Designing a nanobody against a PqqD family protein

How does a binder cover a nonpolar patch while satisfying the charges around it and the backbone of a neighbouring strand? That is the problem posed by this site on a PqqD family protein from Paracoccaceae. Every structure and outcome here is a prediction, with no experiment behind it.

The target: MSYVVSPDCVACDVDGGLAILNLKTNLYFGLDEVGAEVWGLLKEPTSVPELAQSIASNFEVSQAECENDISRLLDEMAQNGLVVRA

The starting nanobody, numbered sequentially rather than by an antibody scheme: QVQLVESGGGLVQAGGSLRLSCGASGTSISDNSMGWYRQASGKQRELVASIASLDMTAYADSVKGRFTISRDNAKNTVYLQMNSLKPEDTAVYYCKARPYISENNEDYWGQGTQVTVSS

In the binder's CDR2 loop, L54 rests against target V34, D69 and L73, while M56 lies among target F29, L31, L73, E76, M77 and L82. Binder T57 and Y59 form backbone hydrogen bonds with target G30 and Y28. Salt bridges join binder D31 in CDR1 to target R72, and binder R98 in CDR3 to target E76. All mutations are in the binder, and each variant is built on and compared with the best design so far.

1. Does S28T/M56L/N104G undermine what the starting design does well? Yes, predicted binding falls. Binder L56 lacks methionine's reach to target L82, though binder L54 gains contact with target I70. Positions 28 and 104 make no steady contact, but the three effects cannot be separated.

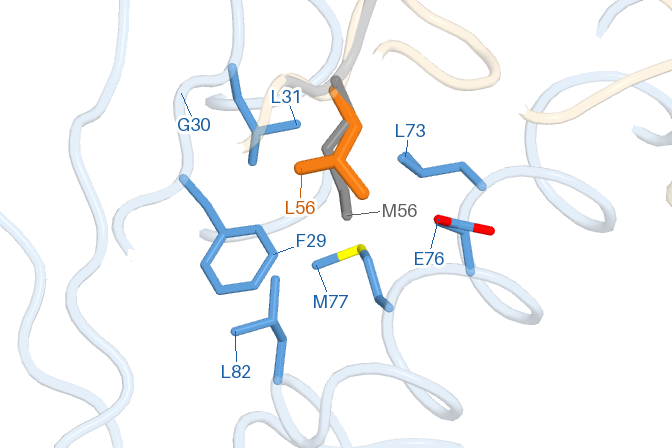
M56L near target F29, L31, L73 and L82, with the old side chain gray, the new one orange and target residues blue. Only one of the repeated predictions is pictured each time, with dashes for its possible hydrogen bonds; some don't hold up in repeat predictions, and the text doesn't count them.

2. What verdict would you give D31L/L54R/Y100K? Very unfavourable; predicted binding drops sharply, and no reliable pose emerges. The salt bridging carboxylate disappears, lysine replaces a tyrosine lying against the target's positive R72, and arginine brings charge toward target V34 and L73. Any of these could hurt.

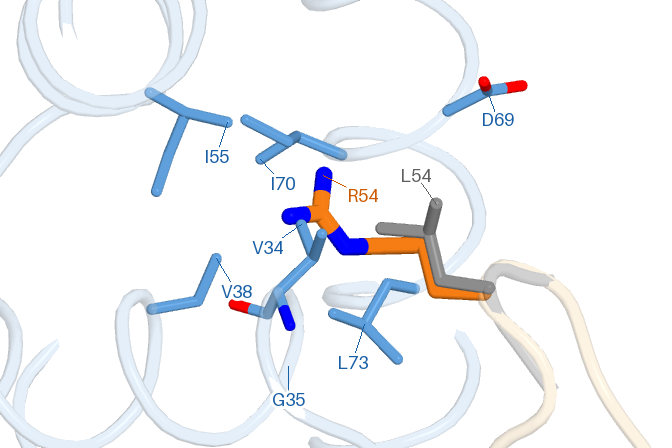
L54R laid onto the earlier pose, near target V34, D69, I70 and L73.

3. Can you tell me whether S30K/S50D/L54I loses or gains affinity? It is predicted to lose a great deal, and its placement is uncertain. Binder S30 bonds through its backbone to target R72, and binder S50 grazes target E76, so both new charges may meet repulsion.

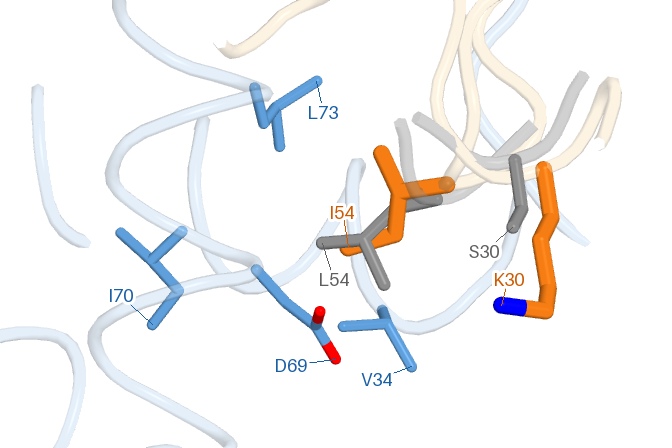
L54I and S30K, with target V34, D69, I70 and L73.

4. Is L54I/Y59S/Y100K worse at binding? Yes, it is modelled as far worse, with no dependable pose. Isoleucine branches closer to the backbone than leucine and may fit poorly against target L73. The variant also removes the tyrosines beside target Y28 and R72.

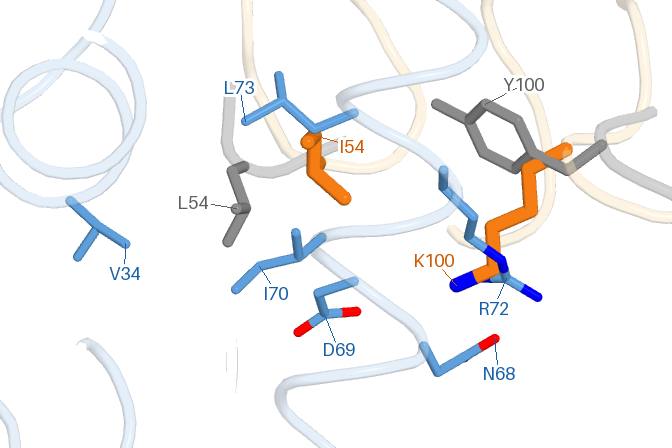
L54I and Y100K laid onto the earlier pose, near target V34, D69, R72 and L73.

5. Is S50G/L54I/Y100S a gain-of-affinity combination? No, computed affinity falls steeply and the binder finds no clear position. Serine offers target R72 little surface, and glycine may loosen CDR2. L54I is again a suspect, though not an isolated one.

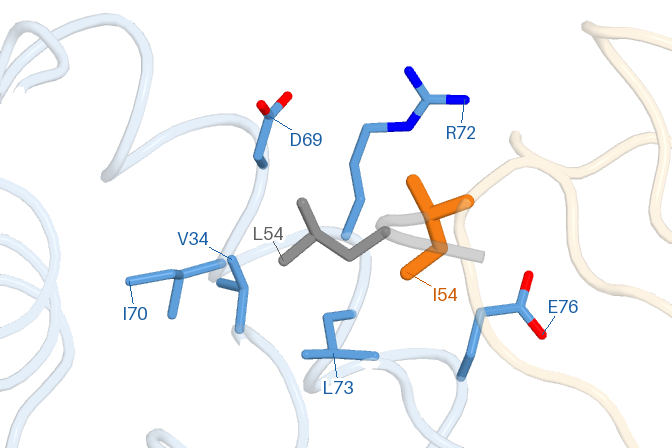
L54I near target V34, D69, I70 and L73.

6. Does D55Y/R98Y/Y100R undermine the best design so far? Yes, the predicted loss is severe, leaving no trustworthy pose. Removing binder D55 should ease repulsion from target D32, but the bridge to target E76 goes too, and the new arginine may repel target R72.

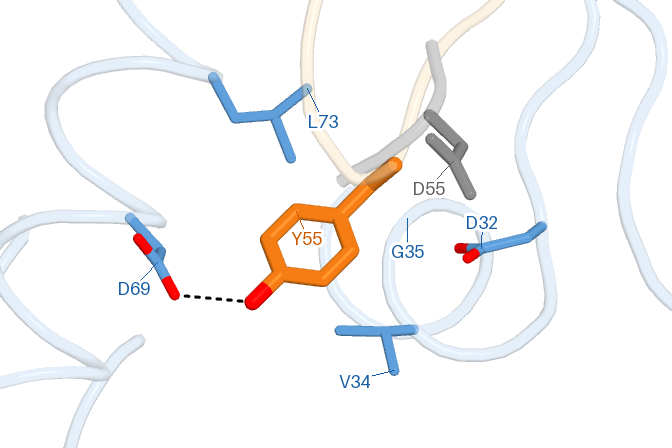
D55Y near target D32, V34, D69 and L73.

7. What is your verdict on R98Y alone? Favourable; predicted binding goes up, and the mutation is carried forward. Tyrosine only brushes target Q79, giving up arginine's hydrogen bond to it and the bridge to target E76. Binder S30 also loses its bond to target R72, so the contacts do not explain the gain.

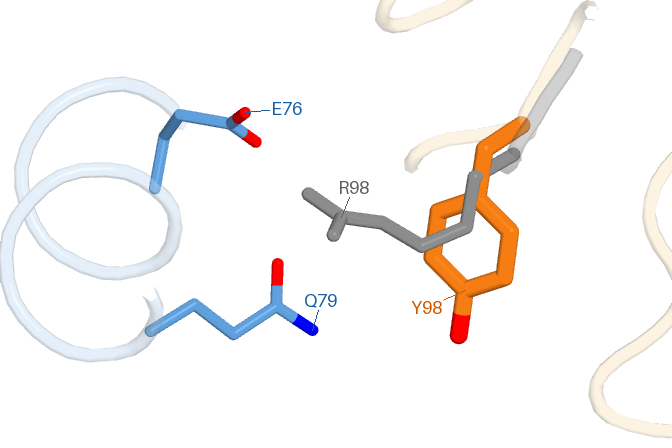
R98Y beside target E76 and Q79.

8. Would you say S53R/T57Y/Y98P loses or gains affinity? It loses heavily in the prediction, with no settled pose. The small binder S53 bonds to the backbone of target D69 and nestles against R72 and L73, where arginine may not fit. Tyrosine could disturb the pairing with target G30, and proline could bend CDR3.

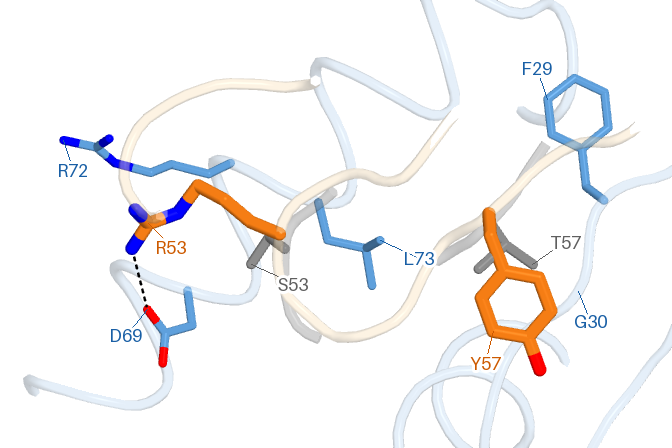
S53R and T57Y near target F29, G30, D69, R72 and L73.

9. Is D31S/L54F/Y100I worse than the best design so far? Yes, it is expected to bind far more weakly and cannot be placed reliably. Target R72 loses both a charged partner and an aromatic neighbour, while phenylalanine may crowd target V34 and L73.

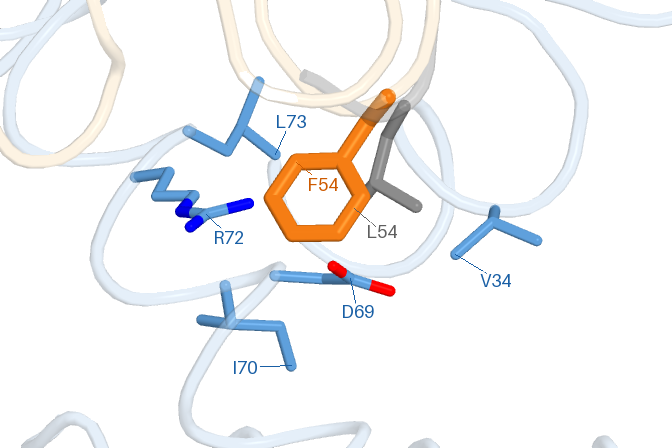
L54F laid onto the earlier pose, near target V34, D69, I70 and L73.

10. Does D31F/S33L/Y100F bring a gain in affinity? No, predicted affinity is greatly reduced, and the binder docks differently. Its F31 takes the nonpolar patch previously under M56, its F31 and L33 bond through the backbone to target D32, and its F100 has no steady contact. Losing the polar links from binder D31 and S33 to target R72 and E76 may permit this shift.

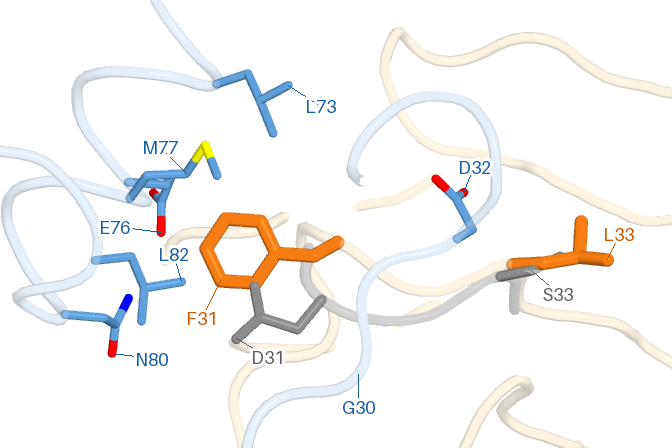
D31F and S33L, with the old binder laid onto the variant's pose, near target D32, L73, E76 and M77.

11. Does D55M/A58W/Y59I undermine the existing interface? Yes, modelled binding is far weaker, with no convincing pose. Binder A58 sits against target F29, between the residues that pair with the target strand, so a bulky tryptophan might pry the backbones apart.

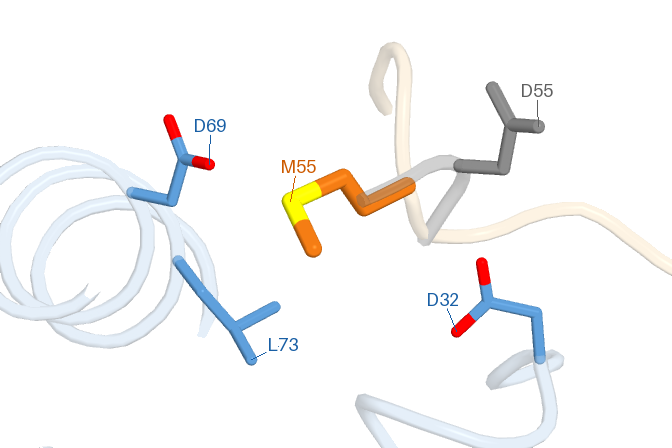
D55M near target D32, D69 and L73.

12. How would you judge D31L/Y59H/Y100N? Very unfavourably; predicted binding plunges and the pose changes. The new leucine meets the target's L31 and the backbone of its D32, while binder positions 59 and 100 leave target Y28 and R72. Again, a nonpolar residue replacing binder D31 seems drawn toward the nonpolar patch.

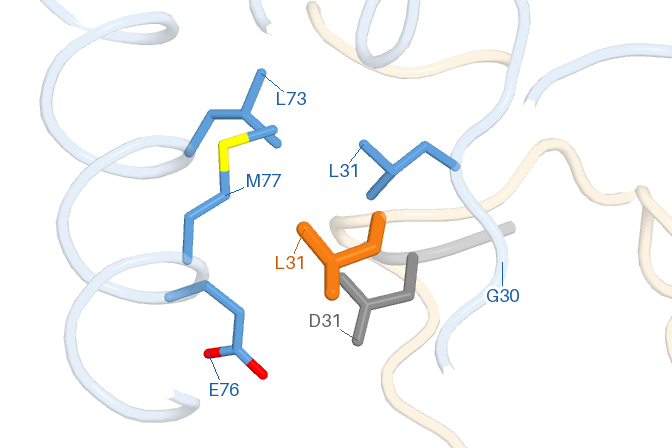
D31L, with the old binder laid onto the variant's pose, near target G30, L31, L73 and M77.

13. Can you tell whether M56L/Y98R/I101T loses or gains affinity? It gains predicted affinity, and all three mutations are kept. Binder R98 recovers its links to target E76 and Q79, and binder L54 picks up target I70. Binder L56 gives up target M77 and L82, and position 101 stops grazing target R72. Since M56L appears in an earlier losing variant and R98Y helps on its own, the cause may be I101T or the combination.

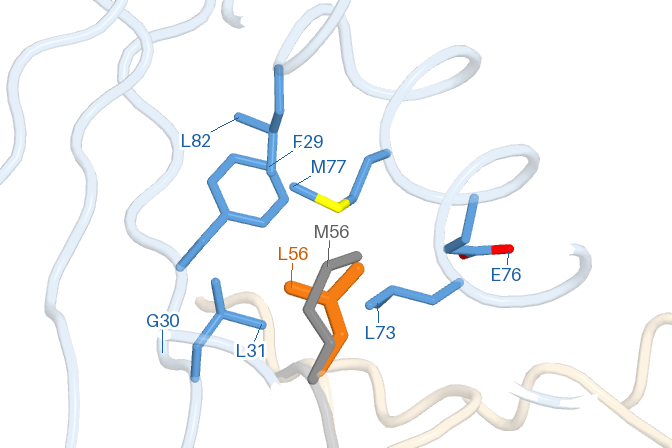
M56L near target F29, L31, L73, E76, M77 and L82.

14. Is L54F/D55R/R98T worse at binding? Yes, far worse by prediction, with its pose unresolved. Arginine looks a natural partner for target D32, but any benefit may be outweighed by crowding at binder position 54 or the loss of the bridge to target E76.

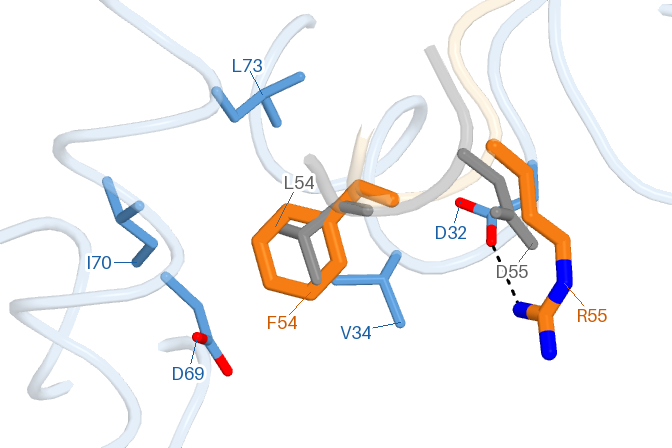
L54F and D55R near target D32, V34, D69, I70 and L73.

15. Is S28T/N32Y/E106L a gain-of-affinity combination? Yes, computed affinity improves, and it becomes the best design so far. None of these positions steadily touches the target, before or after. Yet binder Y100 now lies against target D75, and binder T101 hydrogen bonds to it through backbone and side chain, although binder L54 loses target I70. The mutations may act indirectly by repositioning CDR3.

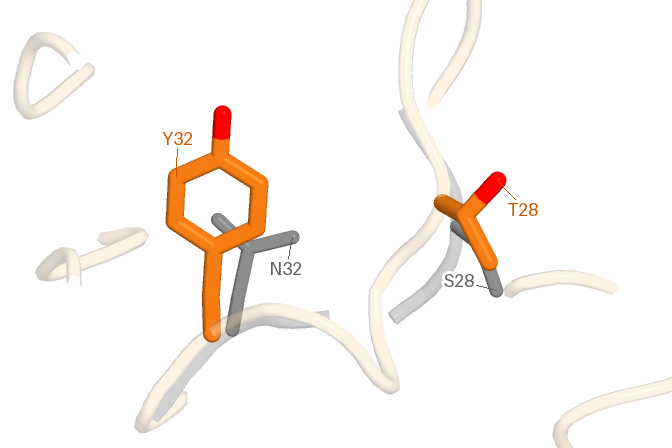
S28T and N32Y, with no target residue close enough to draw.

16. Does S53M/L54T/D55S undermine what the best design so far does well? Yes, predicted binding falls a long way, and no credible pose remains. Methionine cannot supply serine's hydroxyl to the backbone of target D69, and threonine offers target L73 less nonpolar surface, either of which may unseat CDR2.

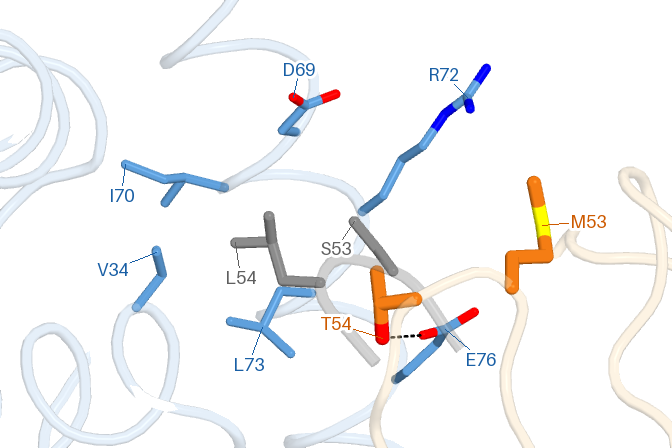
L54T and S53M near target V34, D69, R72 and L73.

The overall best is variant 15, which differs from the start by S28T/N32Y/M56L/I101T/E106L and is predicted to bind far better, with a confidently modelled interface.

Its sequence: QVQLVESGGGLVQAGGSLRLSCGASGTTISDYSMGWYRQASGKQRELVASIASLDLTAYADSVKGRFTISRDNAKNTVYLQMNSLKPEDTAVYYCKARPYTSENNLDYWGQGTQVTVSS

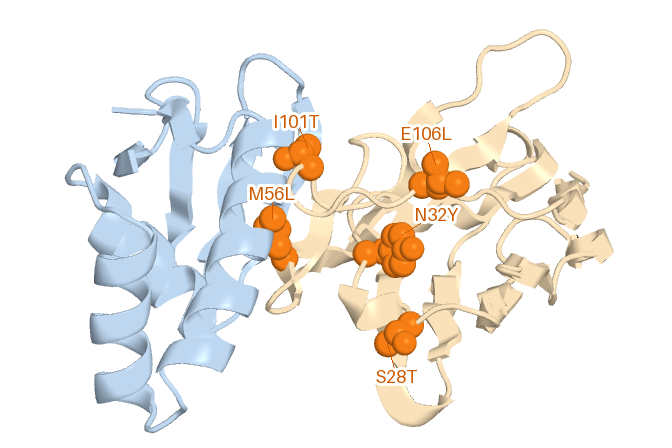
The final complex, with the target pale blue, the binder pale orange and side chains that differ from the start as orange spheres.

What, then, does this target want? The predictions favour a closely fitted CDR2: a small hydrogen bonding serine at 53, leucine at 54 against target L73, and leucine or methionine at 56 over target F29 and L31. Binder T57 and Y59 pair with the target strand, with a small alanine between them. Around this core, the favoured design answers target R72 with acidic D31 and E103 and aromatic Y100, target D75 with T101, and target E76 with S33 and R98, although tyrosine also serves at 98.

The predictions argue against nonpolar residues at binder position 31, added bulk in CDR2 and positive charge near target R72. Every variant replacing binder D31, L54 or Y100 fares far worse, though always alongside other mutations, so keeping them is prudent even without knowing each one's share.